The target is a substrate-binding domain-containing protein from Pediococcus inopinatus, possibly just one domain of it.

Target sequence: MIIQQSGSKLPKAFLIGSDSIAIRAMRALAEHKIEIPKQVSIIGFNDITSAQYVTPSLSTVHVSRNAMARAAFDLLLNEQFQKRNMVPRKLTIGTSLIIRDSSI

The site comprises the target's R65–L77 helix, its R89–T92 strand and nearby loops. The binder is an 80-residue minibinder.

Starting binder: MTYSNLSEEEMWKVIEEMMDEVADEPFGDTTLEISYDPKYGKVLKVYVNLPEGGQRVYIFLKKPLKKNRYFLEIFSIFLN

Modelled complex:
């Protein structure tokens, strides 16, 4: 988690590695009357379904569940990969940043 | 988990549900690796980085049973 703090005009920002934890952190901050994103920006990770429905909506890193499922399915069923002497292959499913209301 | 006599559509749904579970835990990019094991045949590994460090690896073993019917076994292990 990277935190940068400077004068009163620059918000603190927290990158939290799980949306579930980020949502709980936002709840705790709100209970202490800390304004998000005005005083603290929160960015989660995984883009879980509830991230878009909490208040403020959670900025996060999107992990495409559909892309992962499609890739896994295609690799398991693709007959090109059924040979005993096939060369192992690796595929990386990238992520993307989704800016919502919990960050500036 | 073990699934026998799956159709292609049923296998899609199982994989889709498993990827929902995977997506709750990943930290960073997800890597898929397809390879052949002499004993188990085609092996799919899905590597998921964890926020606390290390990786969880989901292992999918697929075995054809009949025309368009499949056996699928899925389990995971933790790598330090």
């Amino acid at each position: 988690m990277i935190i940068q703090q400077s004068g009163s005009k620059l918000p603190k920002a927290f990158l939290i590695g799980s949306d579930s934890i980020a949502i709980r952190a936002m709840r705790a901050l709100a209970e202490h009357k800390i304004e998000i994103p005005k005083q603290v920006s929160i960015i989660g990770f995984n883009d879980i379904t509830s991230a878009q429905y909490v208040t403020p909506s959670l900025s996060t890193v999107h992990v495409s569940r559909n892309a992962m499922a499609r890739a896994a399915f295609d690799l398991l069923l693709n007959e090109q990969f059924q040979k005993r002497n096939m060369v192992p292959r690796k595929l990386t499913i990238g992520t993307s940043l989704i800016i919502r209301d919990s960050s500036i | 988990m073990t699934y026998s006599n799956l159709s292609e559509e049923e296998m899609w749904k199982v994989i889709e549900e498993m990827m929902d579970e995977v997506a709750d835990e990943p930290f960073g990019d997800t890597t898929l690796e397809i390879s052949y094991d002499p004993k188990y045949g085609k092996v799919l590994k899905v590597y998921v980085n964890l926020p606390e460090g290390g990786q969880r690896v989901y292992i999918f073993l697929k075995k054809p049973l009949k025309k368009n019917r499949y056996f699928l076994e899925i389990f995971s292990i933790f790598l330090n």

Nothing here is measured: all structures and effects on binding are computed. Each candidate changes binder residues in the baseline, the best design so far.

## Candidate 1

How does M18I+K62M affect affinity?

Result: No discernible effect is predicted.

Binder position 18, in the first helix, has no steady target contact either way. On strand 4, M62 still packs against target L76 but gives up lysine's hydrogen bond to its backbone. Binder D24 and P26 gain contacts elsewhere. Neither change is kept.

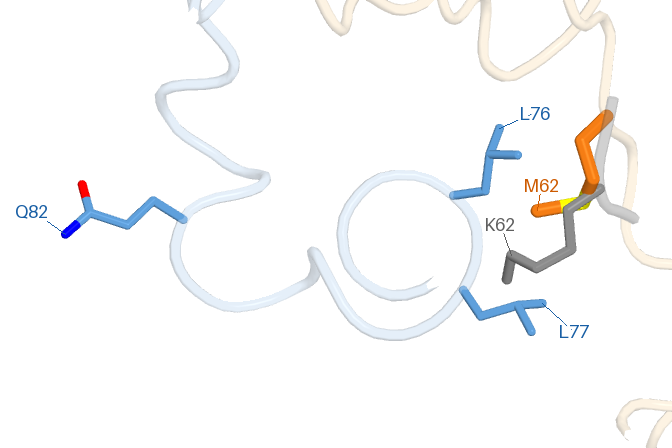
K62M beside target L76, L77 and Q82, with the old side chain gray, the new orange and target residues blue. Here and below, any dashes link polar atoms that lie close in one sampled model; the description keeps to bonds found in a majority of the models.

## Candidate 2

Does the binder bind better with P26A+K62M?

Result: Yes, the prediction is better.

Binder P26, in a loop, only grazes the target, whereas A26 makes a backbone hydrogen bond to target N46. Alanine has the backbone NH that proline lacks, which may help, though neither change is tested alone. M62 again keeps only the packing on target L76. Both changes enter the baseline.

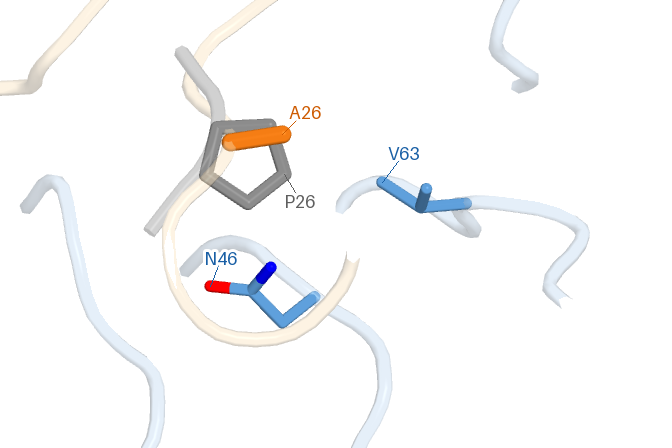
P26A beside target N46 and V63.

## Candidate 3

After M19Y, how well does the binder bind?

Result: Probably far less well.

Both side chains lie against target M68, A69 and A72, but binder V22 and A26 lose contacts. A rigid ring may fit between the helices less easily than flexible methionine.

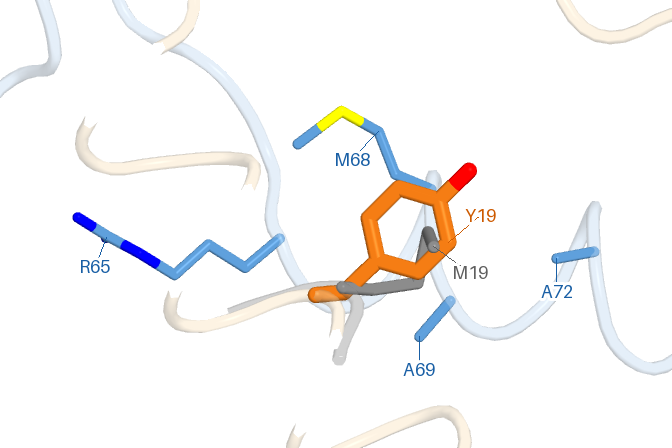
M19Y against target R65, M68, A69 and A72.

## Candidate 4

What is the binding outcome of I15V+T30D?

Result: Impaired binding is predicted.

In the binder's helix, the shorter V15 keeps target F73 but no longer reaches L76. In the loop, D30 retains threonine's contacts while placing a charge beside nonpolar target M68. Either could be responsible.

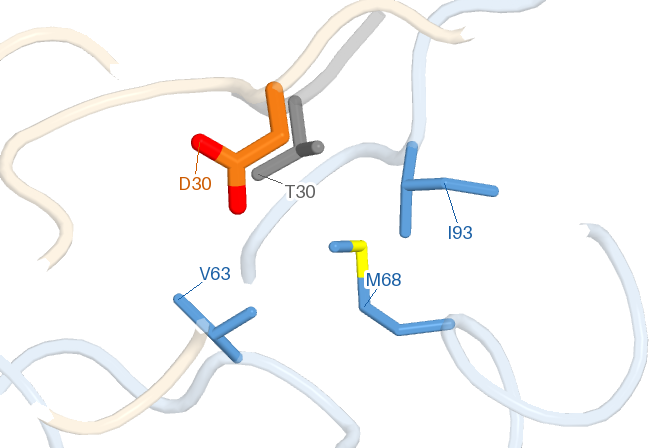
T30D near target V63, M68 and I93.

## Candidate 5

Does the I15Y+M19L variant hold on more tightly?

Result: Seemingly not; its predicted grip loosens greatly.

Binder I15 and M19 normally cover the target helix from M68 to L76. The variant cannot be placed reliably, so its contacts offer no explanation.

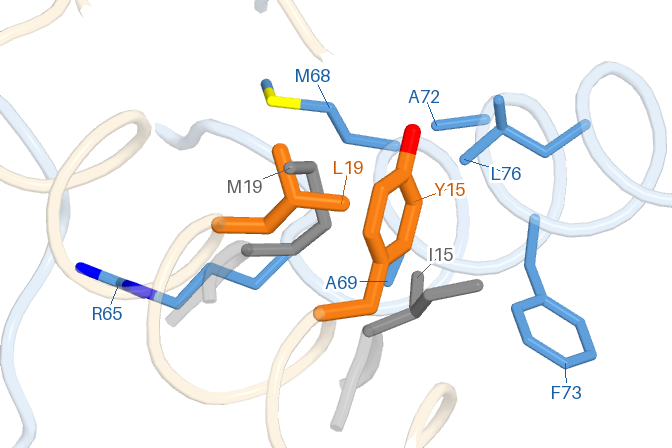
I15Y+M19L with target M68, A69, A72, F73 and L76.

## Candidate 6

What's the verdict on F27M+P64A?

Result: Unfavourable, with weaker binding expected.

The binder's loop residue F27 rests on target G17 and F45, while M27 finds no steady contact. A64 loses only proline's faint touch on target Q82. The missing ring is the likelier cause, though it is not isolated.

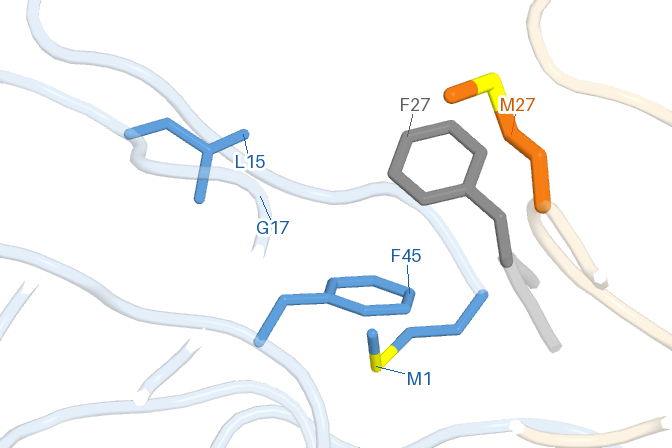
F27M near target G17 and F45.

## Candidate 7

What does A23Y+K42L do to affinity?

Result: The model shows no discernible effect.

Binder Y23 extends alanine's reach from target N46 and R65 to V63 and M68. On strand 3, L42 still packs on target L76 but loses lysine's hydrogen bonds to the L76 and N78 backbone. Gains and losses may cancel, and neither change is kept.

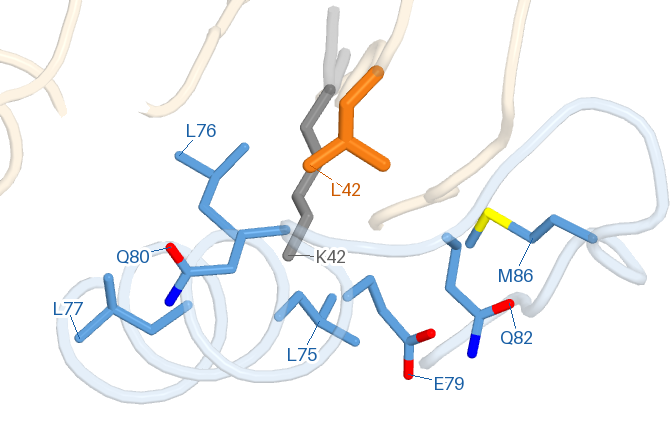
K42L near target L76, E79 and M86.

## Candidate 8

Does the binder bind better with D29T?

Result: No, it is predicted to bind worse.

Binder D29 touches target T92 and G94 and hydrogen-bonds to the T95 backbone. Threonine keeps only the T92 contact, suggesting that aspartate's carboxylate anchors this loop.

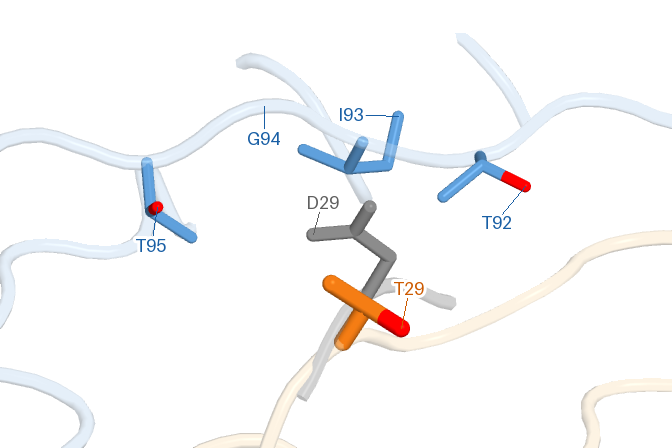
D29T alongside target T92, G94 and T95.

## Candidate 9

How well does the binder bind after G28A?

Result: Probably about as well as before.

Either loop residue merely brushes target F45 and T95, so the extra methyl seems to find little use. The baseline keeps glycine.

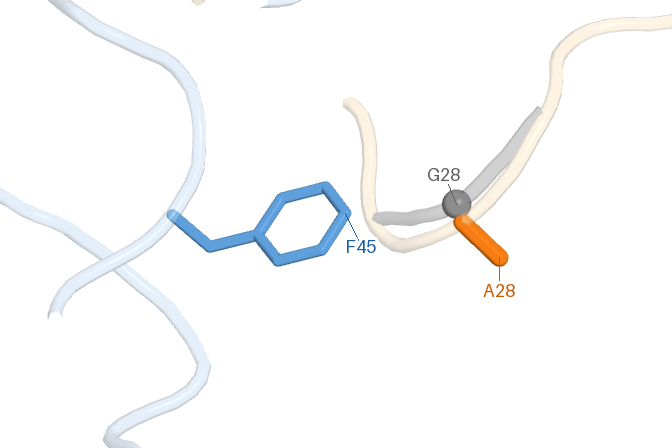
G28A near target F45.

## Candidate 10

How does binding fare with I15P+F27Y?

Result: Modelled binding is impaired.

Binder Y27 preserves the ring's contacts with target G17 and F45. P15 loses isoleucine's packing on target F73 and L76, and proline tends to disrupt helices, making it the likelier culprit.

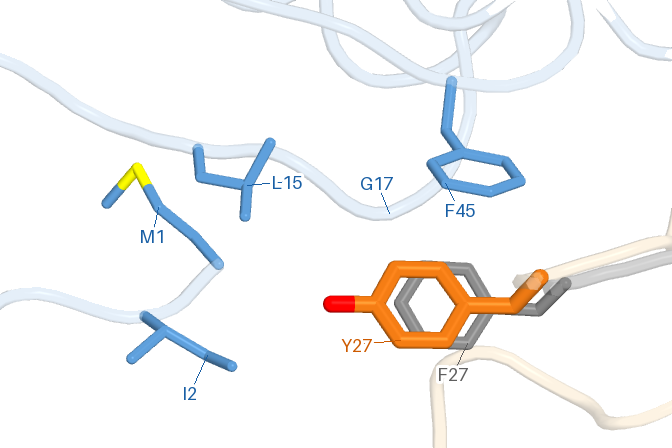
F27Y near target G17 and F45.

## Candidate 11

Does the T30P variant hold on more tightly?

Result: Seemingly yes, by prediction.

Binder P30 retains threonine's packing on target M68 and its backbone hydrogen bond with I93, and adds packing on I93. Nearby, binder L32 gains packing on target L91. The compact, nonpolar ring may both fit this spot and stiffen the loop leading into strand 2. T30P joins the baseline.

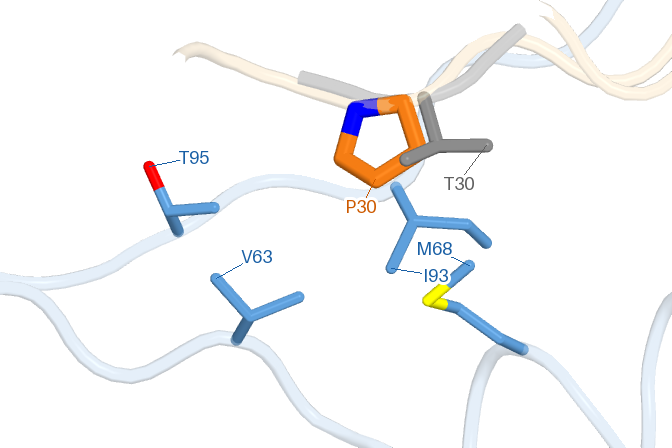
T30P among target V63, M68, I93 and T95.

## Candidate 12

What's the verdict on P30R?

Result: Very unfavourable, with much weaker predicted binding.

Binder R30 reaches target N46 and V63 but stops packing on I93, while its neighbours D29 and T31 lose hydrogen bonds to the target. The long, charged side chain may unsettle the loop.

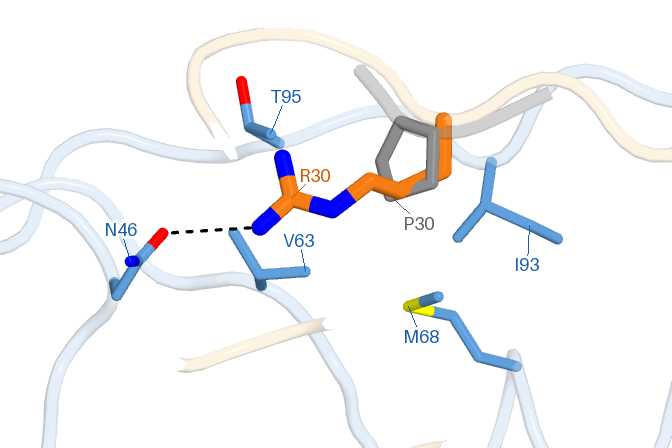
P30R near target N46, V63, M68 and I93.

## Candidate 13

What is the effect of E8Q+M19K on affinity?

Result: Computed affinity decreases sharply.

Binder Q8 keeps glutamate's contacts with target F73 and L77. K19 leaves target M68 for R65 and a hydrogen bond to N66. A charge probably suits this nonpolar patch poorly, although the pairing leaves blame uncertain.

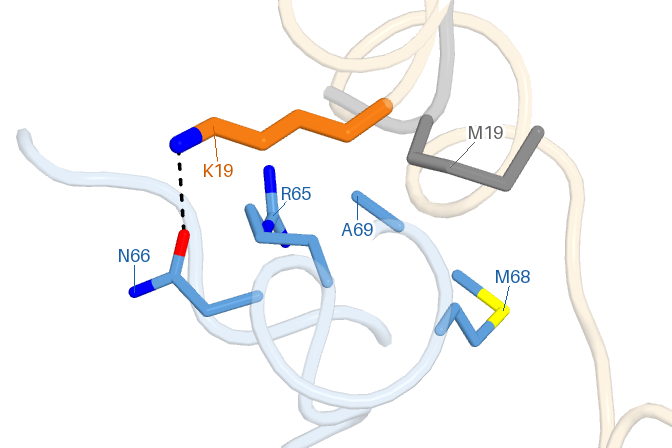
M19K near target R65, N66, M68 and A69.

## Candidate 14

Is binding better with P30L?

Result: No, it is predicted to be far worse.

Binder L30 keeps target M68 and the backbone bond to I93, but loses the I93 packing, and binder T31 and L32 also lose contacts. Being nonpolar is apparently not enough; proline's compactness or rigidity seems to matter.

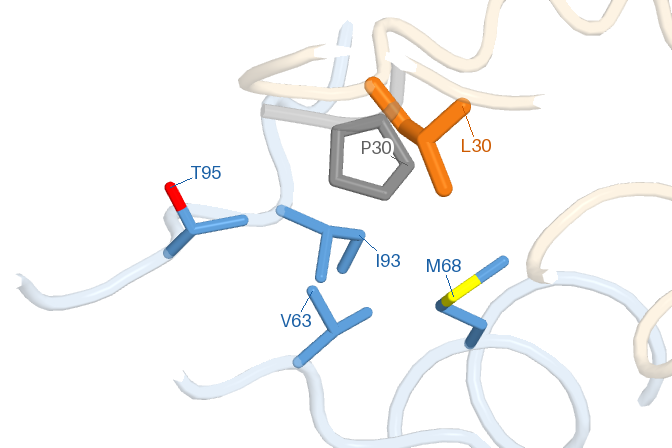
P30L near target V63, M68 and I93.

## Candidate 15

After D24N+E33K, how well does the binder bind?

Result: Probably about as well.

At the end of the binder's helix, N24 keeps the backbone bond to target N46 and trades aspartate's salt bridge with R65 for a hydrogen bond. On strand 2, K33 only skims target K90, where glutamate packed. Neither acid seems essential, and the baseline stands.

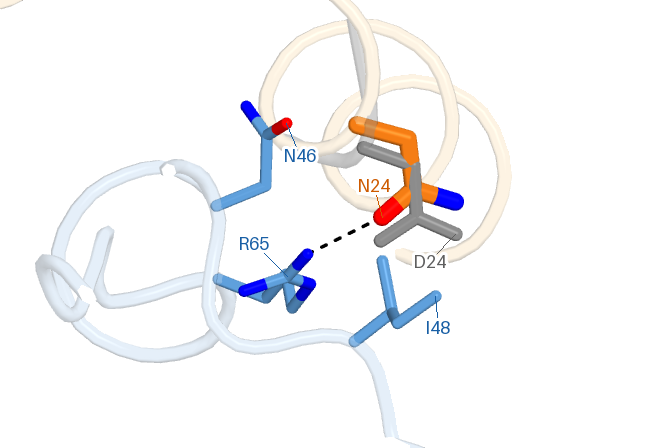
D24N beside target N46 and R65.

## Candidate 16

What is the outcome of M19L+P51G?

Result: Binding is predicted to be severely impaired.

Binder L19 still meets target M68 and A69, but V22 and A26 lose contacts, as with M19Y. In a binder loop, G51 loses proline's contact with target G17. Branched leucine may fit poorly, but either change could contribute.

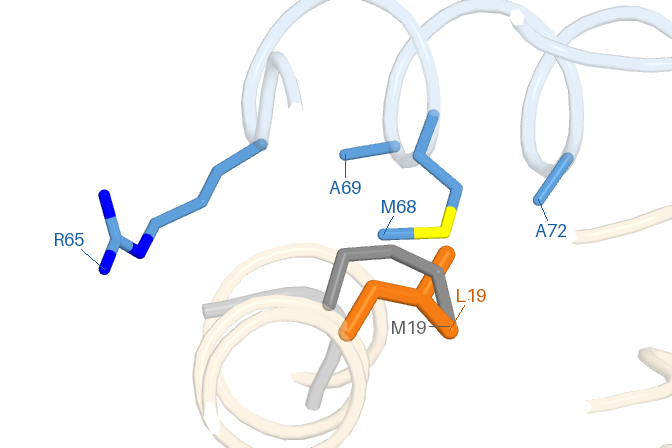
M19L against target M68, A69 and A72.

## Candidate 17

Does the F27E variant hold on more tightly?

Result: Seemingly not; its modelled grip loosens greatly.

Binder E27 keeps target G17 but loses F45, and binder D24 and D29 each lose a hydrogen bond. A carboxylate is probably a poor substitute for ring-on-ring packing.

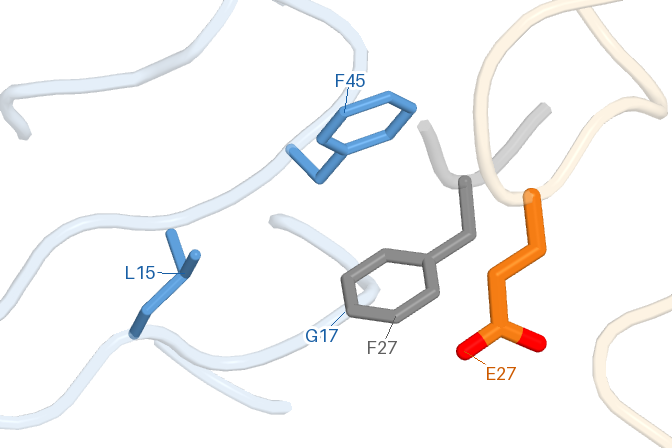
F27E near target L15, G17 and F45.

## What the target wants

The best design is candidate 11, carrying P26A+T30P+K62M. It is predicted to bind far better than the start, with a confidently modelled interface.

Final binder: MTYSNLSEEEMWKVIEEMMDEVADEAFGDPTLEISYDPKYGKVLKVYVNLPEGGQRVYIFLMKPLKKNRYFLEIFSIFLN

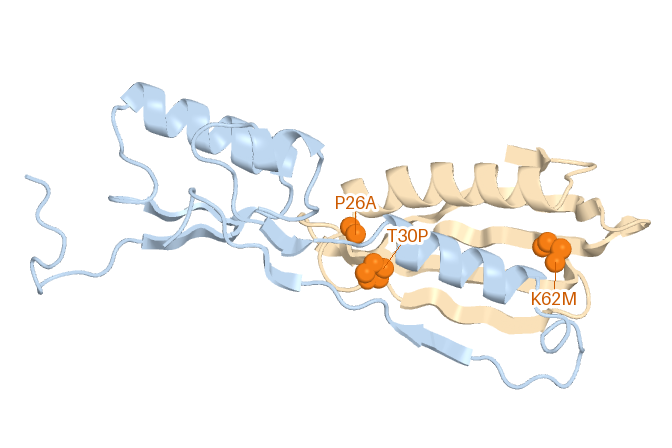
The final complex, target pale blue and binder pale orange, with changed side chains as orange spheres.

The predictions favor nonpolar cover for the target helix, supplied by binder W12, I15 and M19. Every candidate replacing I15 or M19 fares worse, though only M19Y is tested alone. Binder L32 and I34, never varied, pack on that helix too and pair through their backbones with target L91 and R89.

In the binder's loop, the predictions favor an aromatic ring at 27 against target F45, aspartate at 29 bonding to target T95, and proline at 30 against target M68 and I93. Alanine at 26, whose backbone bonds to target N46, is favored together with methionine at 62, on target L76.

Binder positions 24, 28 and 33 appear more tolerant. The predictions argue against tyrosine at 19, and probably lysine or leucine there, as well as glutamate at 27, threonine at 29, and arginine or leucine at 30.